Reading substitutions in a minibinder against human BolA-like protein 3

An arginine on an exposed strand is the most distinctive residue of this site on human BolA-like protein 3: a long, positively charged side chain in an otherwise largely hydrophobic stretch, near a helical face. The binder is a 68-residue miniprotein. All structures and rankings here come from predictions of the interface and its quality, with no experiment behind them.

Target sequence: MAAWSPAAAAPLLRGIRGLPLHHRMFATQTEGELRVTQILKEKFPRATAIKVTDISGGCGAMYEIKIESEEFKEKRTVQQHQMVNQALKEEIKEMHGLRIFTSVPKR

Starting binder: MTLRVVYYDLEDGDFRDRLFFVLYDENDREEPSILVRIPEDGESPEETLKRYLRYFGIPFDGIELEEQ

Predicted structure:
Amino acid sequence: MAAWSPAAAAPLLRGIRGLPLHHRMFATQTEGELRVTQILKEKFPRATAIKVTDISGGCGAMYEIKIESEEFKEKRTVQQHQMVNQALKEEIKEMHGLRIFTSVPKR
Amino acid sequence: MTLRVVYYDLEDGDFRDRLFFVLYDENDREEPSILVRIPEDGESPEETLKRYLRYFGIPFDGIELEEQ
Repeated sequence: MAAWSPAAAAPLLRGIRGLPLHHRMFATQTEGELRVTQILKEKFPRATAIKVTDISGGCGAMYEIKIESEEFKEKRTVQQHQMVNQALKEEIKEMHGLRIFTSVPKR
Repeated sequence: MTLRVVYYDLEDGDFRDRLFFVLYDENDREEPSILVRIPEDGESPEETLKRYLRYFGIPFDGIELEEQ
């Protein structure tokens, strides 16, 4: 069976913009994003949402972390964020930095 | 707008080489904490924070920085 190439399949869809409108919206996770996500799942087994984004263009230098977990209940925001920092203490050694958002699930 | 930021001295442990900021929004939105390496060139913590905010396009007119 012949494989169909995306570049060969859409010659008329190329405009002056240089990129097809729909192709650039799909992003795959980097190895670093996957590794950090897995560690957070292990450290926060009751987390209801975890989103890790490499905000340094894929270089692994800067991460944004959004995590929702009942484990954050009745803790101050700085304590919640320090729990995340502590969970990632080894990985942080290889990062320039990270920024953290936390939330508590409704139920 | 003027950002309210708290700077934390992480005295012990694994983050002694880091600056730690917590940003607060007057609208009760969760603001990020930011943990970054201490710059080698003598840049102050406030200068480092401003550089971060500018790099990521976070607008501000001023910063009220409180140490903890």

Binder strand 3 pairs with that target strand, with backbone hydrogen bonds from S33, L35 and R37 to target I100, L98 and H96, respectively. Binder D14, F15 and F20 cover the helical face, R18 reaches the target backbone from I92 to H96, and Y52 and F56 on helix 1 meet target M62. Each mutant is built on and compared with the working design, meaning the best one so far.

The first mutant carries E30→P, in the loop before strand 3, and ranks about the same. The glutamate only grazes target F101, while the proline rests against target T77. Binder E31 picks up F101, but F20 lets go of target V78, so gains and losses may cancel. The substitution is not kept.

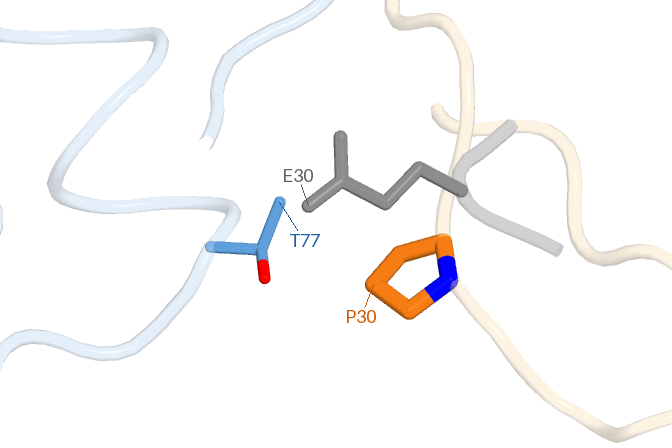
E30→P beside target T77, with the old binder laid onto the new pose, the old side chain gray, the new one orange and target residues blue. Dashes in these pictures mark polar contacts in a single prediction; the discussion ignores those that don't recur across predictions.

Combining F15→T in a binder loop with F56→V on helix 1 ranks far worse. F15 lies across target N85, Q86, K89 and I92, and threonine holds none of them steadily. F56 sits against target I55 and M62, which valine hardly reaches. Both small, branched side chains probably leave uncovered the surface that a ring had buried, though this pair cannot show which loss costs more.

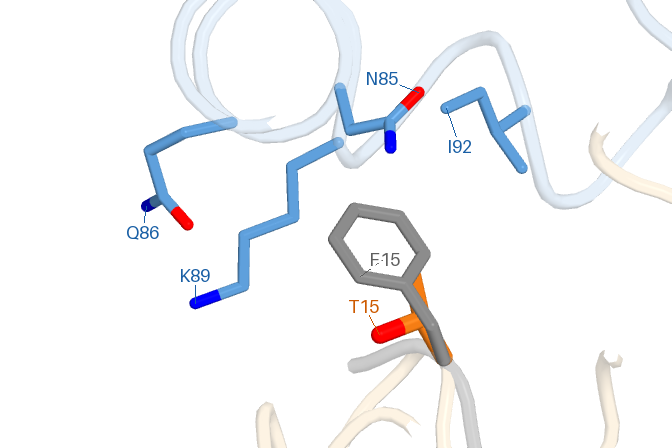
F15→T with target N85, Q86, K89 and I92.

With the loop substitution D14→Q, predicted affinity probably falls. The aspartate leans on target K89 and forms a salt bridge with it. Glutamine instead hydrogen-bonds to target Q86, as binder D12 now does too. Neutral hydrogen bonds may be an incomplete replacement for the charge pair, and D14 stays.

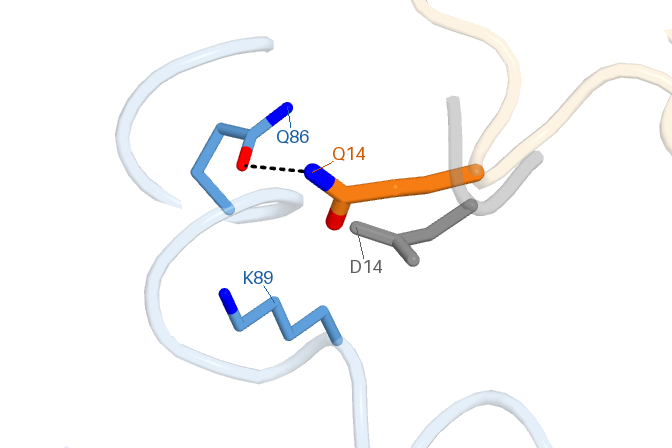
D14→Q with target Q86 and K89.

Pairing D14→Q with V36→S on strand 3 is computed to be unfavorable. Here the glutamine stays against target K89 and hydrogen-bonds to K93, but the salt bridge is again missing. V36 brushes target H96 and G97, and serine brushes only H96. Binder F15 also slips off target Q86. The verdict is firmer than for D14→Q alone, perhaps because serine supports a strand less well than valine.

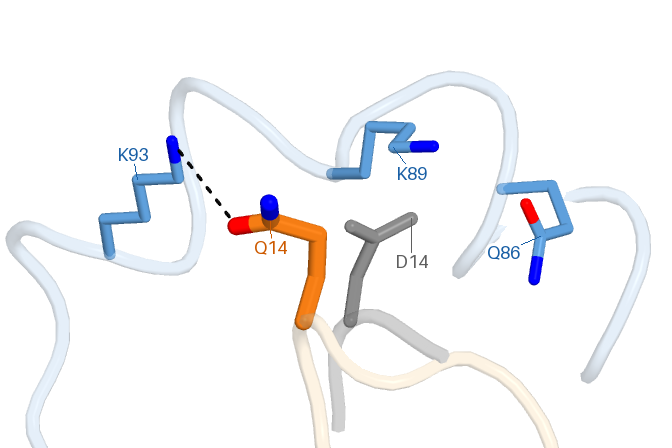
D14→Q with target Q86, K89 and K93.

F15→S by itself ranks worse. Of the target patch formed by N85, Q86, K89 and I92, serine retains only a faint touch on I92, and neighboring binder D14 loses its salt bridge to K89. This isolates position 15 and suggests that the ring both covers the helical face and steadies its own loop. The starting binder is still the working design.

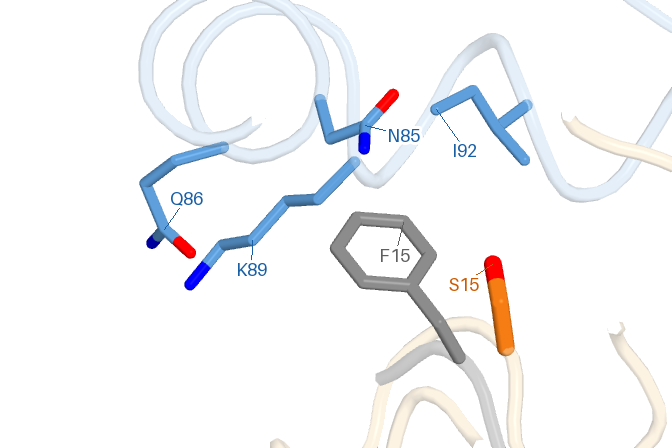
F15→S with target N85, Q86, K89 and I92.

Y8→R on strand 1 together with P32→E on strand 3 ranks slightly better. The tyrosine rests on target V78, whereas arginine only skims V78 and Q82. The glutamate preserves the proline's contact with target F101 and adds a salt bridge to R99, while binder E30 settles against target T77 and V78. The new charge pair is a plausible reason for the gain, but neither substitution is tested alone. Both enter the working design.

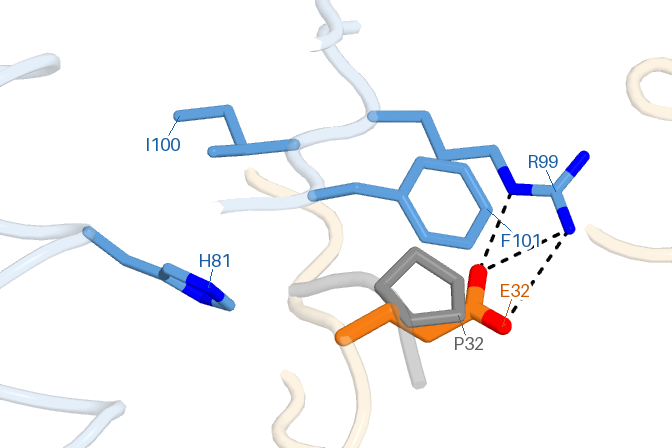
P32→E with target H81, R99, I100 and F101.

The mutant with R18→S on strand 2 and Y55→N on helix 1 is disfavored by the calculation. R18 lies against target I92 and hydrogen-bonds to the backbone of I92 and M95. Arginine suits this job because it carries donors for backbone carbonyls at the end of a long chain, and serine makes no lasting contact. At binder position 55, asparagine keeps target M62 but gives up target I55. The lost hydrogen bonds are a likely cause, though the effects are not separated.

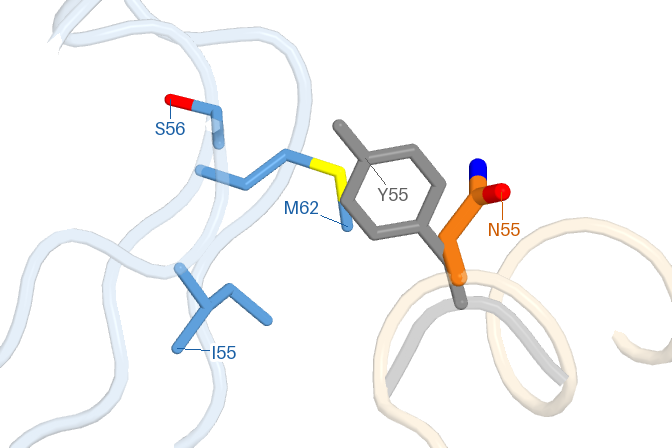
Binder Y55→N with target I55, S56 and M62.

E30→P in the loop combined with Y55→M on helix 1 ranks far better, and both are carried forward. Proline stays against target T77 and V78, without the glutamate's hydrogen bond to the V78 backbone. Methionine keeps target M62 and drops target I55, and binder F56 gains target G97. These modest shifts do not explain so large a gain. Proline may stiffen the loop, or flexible methionine may fit better than tyrosine. Since E30→P made no difference in the starting binder, methionine is a tempting explanation, but the background has changed too.

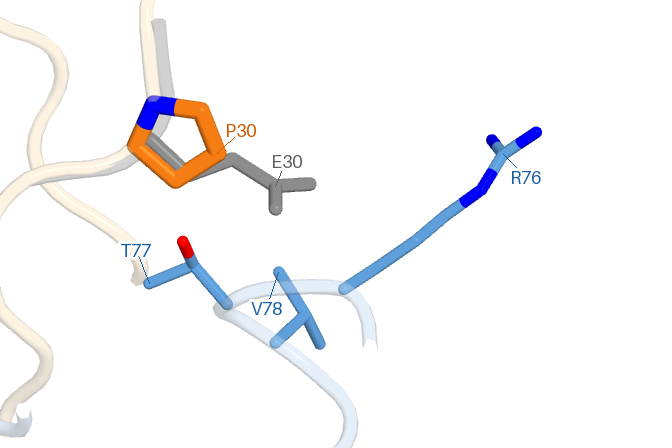
E30→P with target R76, T77 and V78.

Predicted affinity falls with R8→V on strand 1 and I58→D in the loop after helix 1. Valine loses the arginine's marginal contact with target V78. I58 lies along target R99, and aspartate replaces that contact with a salt bridge, while binder Y52 loses its hold on target H96. An exposed salt bridge must pay for displacing water, and with binder E32 already placed to pair with R99, another acid may add little.

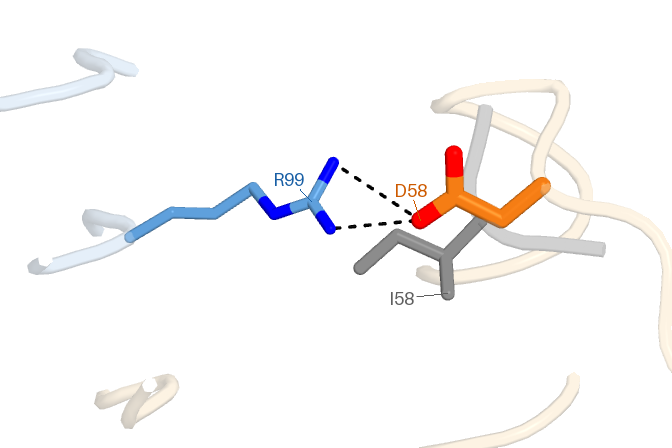
I58→D with target R99.

D9→R on strand 1 is predicted to be slightly helpful and joins the working design. Neither side chain has a steady contact with the target. Elsewhere, binder D14 loses a hydrogen bond to target Q86 and F56 leaves target G97, so the contacts do not account for the gain. An effect on overall charge or on the binder's own sheet is possible.

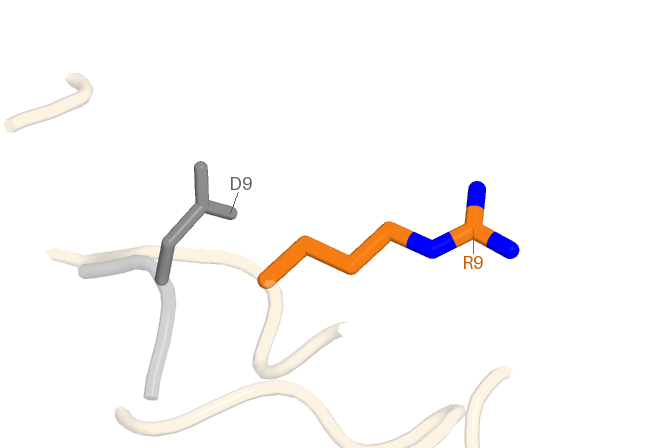
D9→R, with the old binder laid onto the new pose and no target residue near enough to draw.

Y52→Q on helix 1 plus I58→E in the following loop ranks worse. The tyrosine spans target M62, H96 and G97 and hydrogen-bonds to the H96 backbone, whereas glutamine retains only M62. Glutamate trades the isoleucine's nonpolar contact with target R99 for a salt bridge. Binder V36 moves against target H96 and G97, apparently without making up for what is lost. Either substitution could be responsible.

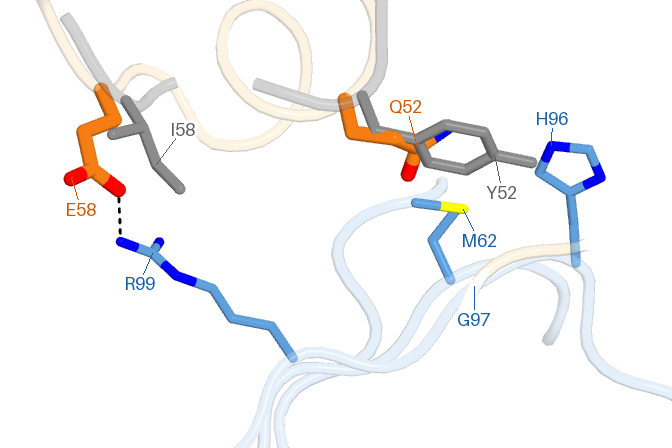
Y52→Q and I58→E with target M62, H96, G97 and R99.

Together, F15→L in the loop and R18→F on strand 2 are predicted to be harmful. Leucine still reaches target N85, K89 and I92 but misses Q86. Phenylalanine at position 18 keeps the contact with target I92, yet has no donors for the backbone of I92 and M95. Hydrophobic bulk at these two positions therefore seems insufficient without the original shape and hydrogen bonding.

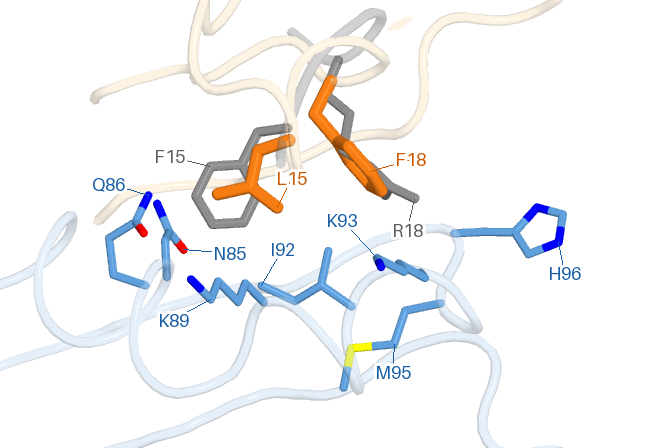
F15→L and R18→F with target N85, Q86, K89, I92, K93, M95 and H96.

E31→T at the start of strand 3 is predicted to be harmless, ranking about the same, and is not adopted. Both side chains sit at the fringe of target H81, I100 and F101. Binder P30 loses target V78 at no evident cost. Position 31 appears to contribute little, despite lying beside the paired part of the strand.

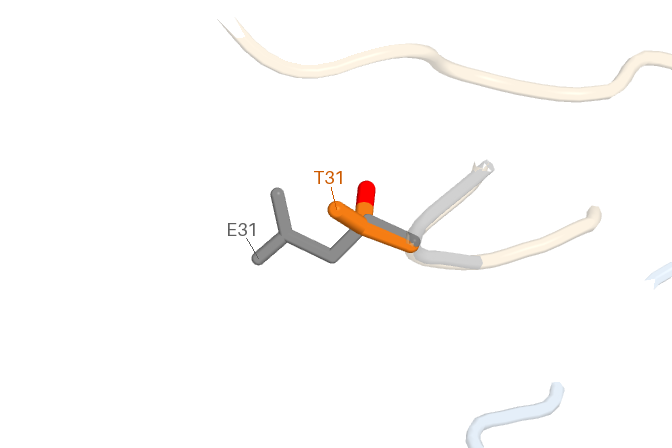
E31→T, with no target residue near enough to draw.

R18→E on strand 2 with I58→E in the loop is computed to be unfavorable. Glutamate at position 18 cannot donate hydrogen bonds to the backbone carbonyls of target I92 and M95, and it only grazes I92. E58 both lies against target R99 and forms a salt bridge with it, but binder I34 loses R99, and R37 loosens its grip on target H96. Once more, an acid at position 58 finds its partner in a mutant that ranks lower, although the loss of R18 could explain that.

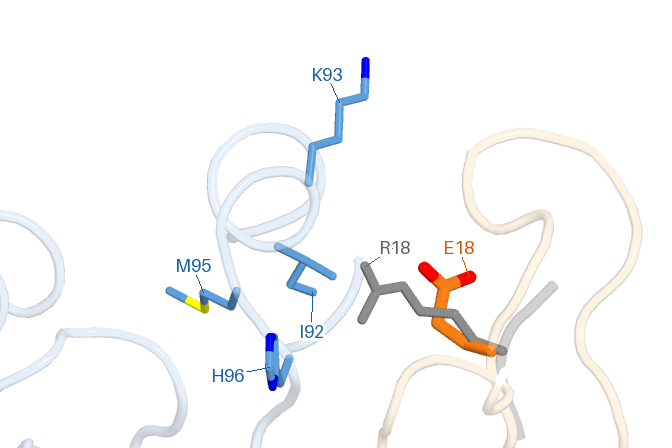
R18→E with target I92, K93, M95 and H96.

When R18→V on strand 2 accompanies M55→K on helix 1, predicted affinity falls. Valine has no steady target contact, so the bonds to the I92 and M95 backbone disappear. Lysine still lies against target M62, presumably through its aliphatic stem. Binder R37 gains a hydrogen bond to the target I92 backbone but loses others at K93 and H96. The contacts point more toward position 18, without clearing the lysine.

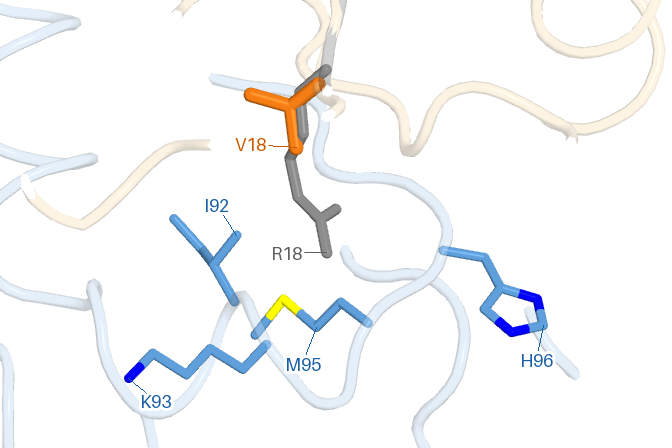
R18→V with target I92, K93, M95 and H96.

The mutant carrying E31→S on strand 3 and F56→D on helix 1 ranks far worse. Serine remains as peripheral as the glutamate was. F56, however, nestles among target I55, M62, L98 and R99, and aspartate keeps only R99, with which it forms a salt bridge. Because position 31 tolerated threonine, the likelier cause is a small charged group replacing the ring on a mostly hydrophobic patch.

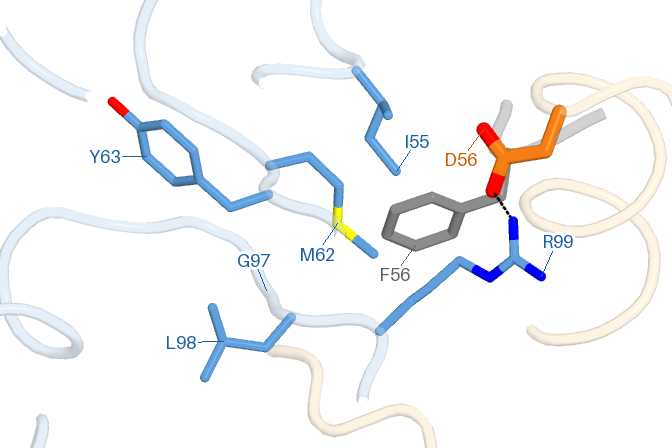
F56→D with target I55, M62, Y63, G97, L98 and R99.

L19→R on strand 2 leaves the ranking essentially unchanged and is not kept. Neither residue engages the target. Side chains alternate sides along a strand, so with binder R18 and F20 facing the interface, position 19 probably points away. Small shifts elsewhere, such as binder R8 gaining target V78 as F20 and P30 leave it, have no clear net effect.

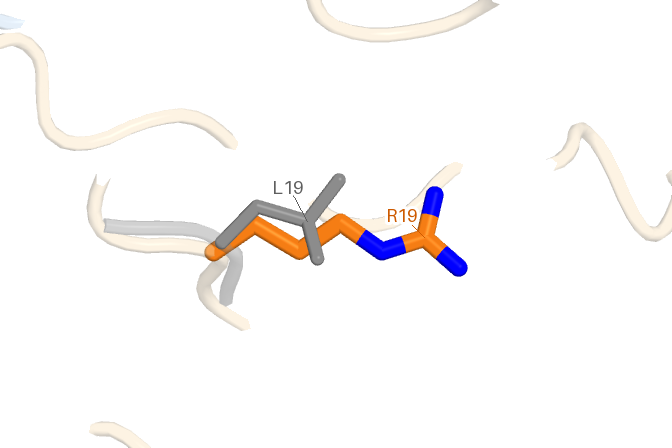
L19→R, with no target residue near enough to draw.

R8→P on strand 1 with I34→L on strand 3 is disfavored by the calculation. Proline loses only a glancing contact with target Q82, and leucine lies against target R99 as isoleucine did. Elsewhere, the binder S33 backbone loses its hydrogen bond to target H81, and F15 leaves target Q86. The cost may be structural, since proline lacks the backbone NH used in sheet pairing and leucine favors strands less than isoleucine does.

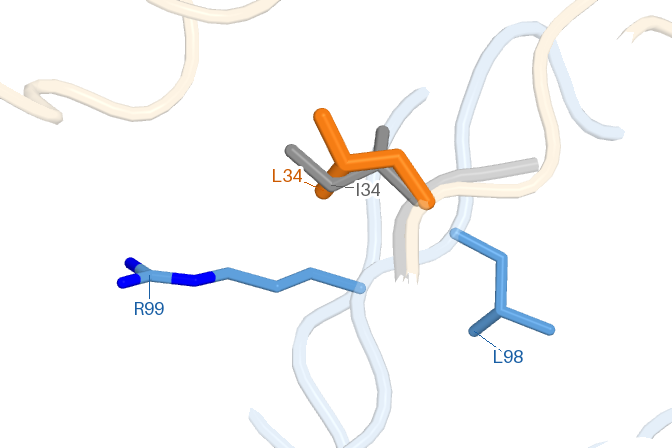
I34→L with target L98 and R99.

The best design of the series carries Y8→R, D9→R, E30→P, P32→E and Y55→M, and it ranks far better than the start, with a confidently predicted interface.

Its sequence: MTLRVVYRRLEDGDFRDRLFFVLYDENDRPEESILVRIPEDGESPEETLKRYLRMFGIPFDGIELEEQ

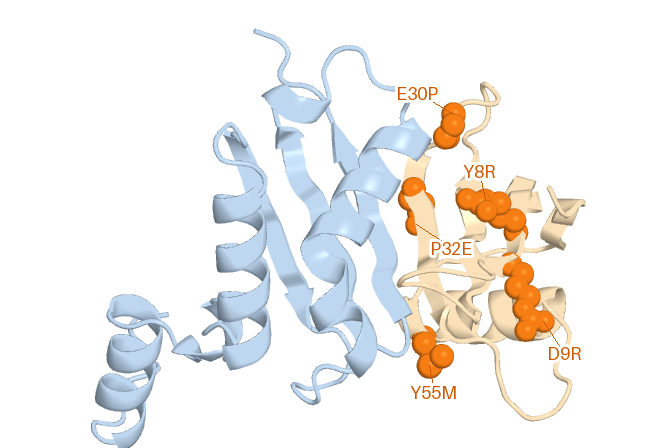
The whole final complex, with the target pale blue, the binder pale orange and side chains that differ from the start as orange spheres.

The predictions favor a binder that pairs a strand with target H96 to I100, here through S33, L35 and R37, and places aromatic rings on either side. Binder F15 covers the target helix from N85 to I92, F56 covers target I55, M62 and L98, and Y52 bridges target M62 and H96. They also favor a long hydrogen-bond donor at binder position 18 for the backbone of target I92 and M95. Of these positions, only 15 is tested alone, so the others rest on paired substitutions and contacts.

Around that core, the favored design has acids at binder positions 14 and 32 facing target K89 and R99, and nonpolar side chains elsewhere: P30 at target T77 and V78, M55 at target M62, and I58 along target R99. Binder positions 19 and 31 look tolerant. The calculations argue against shrinking the aromatic residues, replacing R18 with a side chain that cannot bond to that backbone, and possibly putting proline within a strand. A new salt bridge is no guarantee either: every mutant that makes one to target R99 from binder position 56 or 58 ranks worse.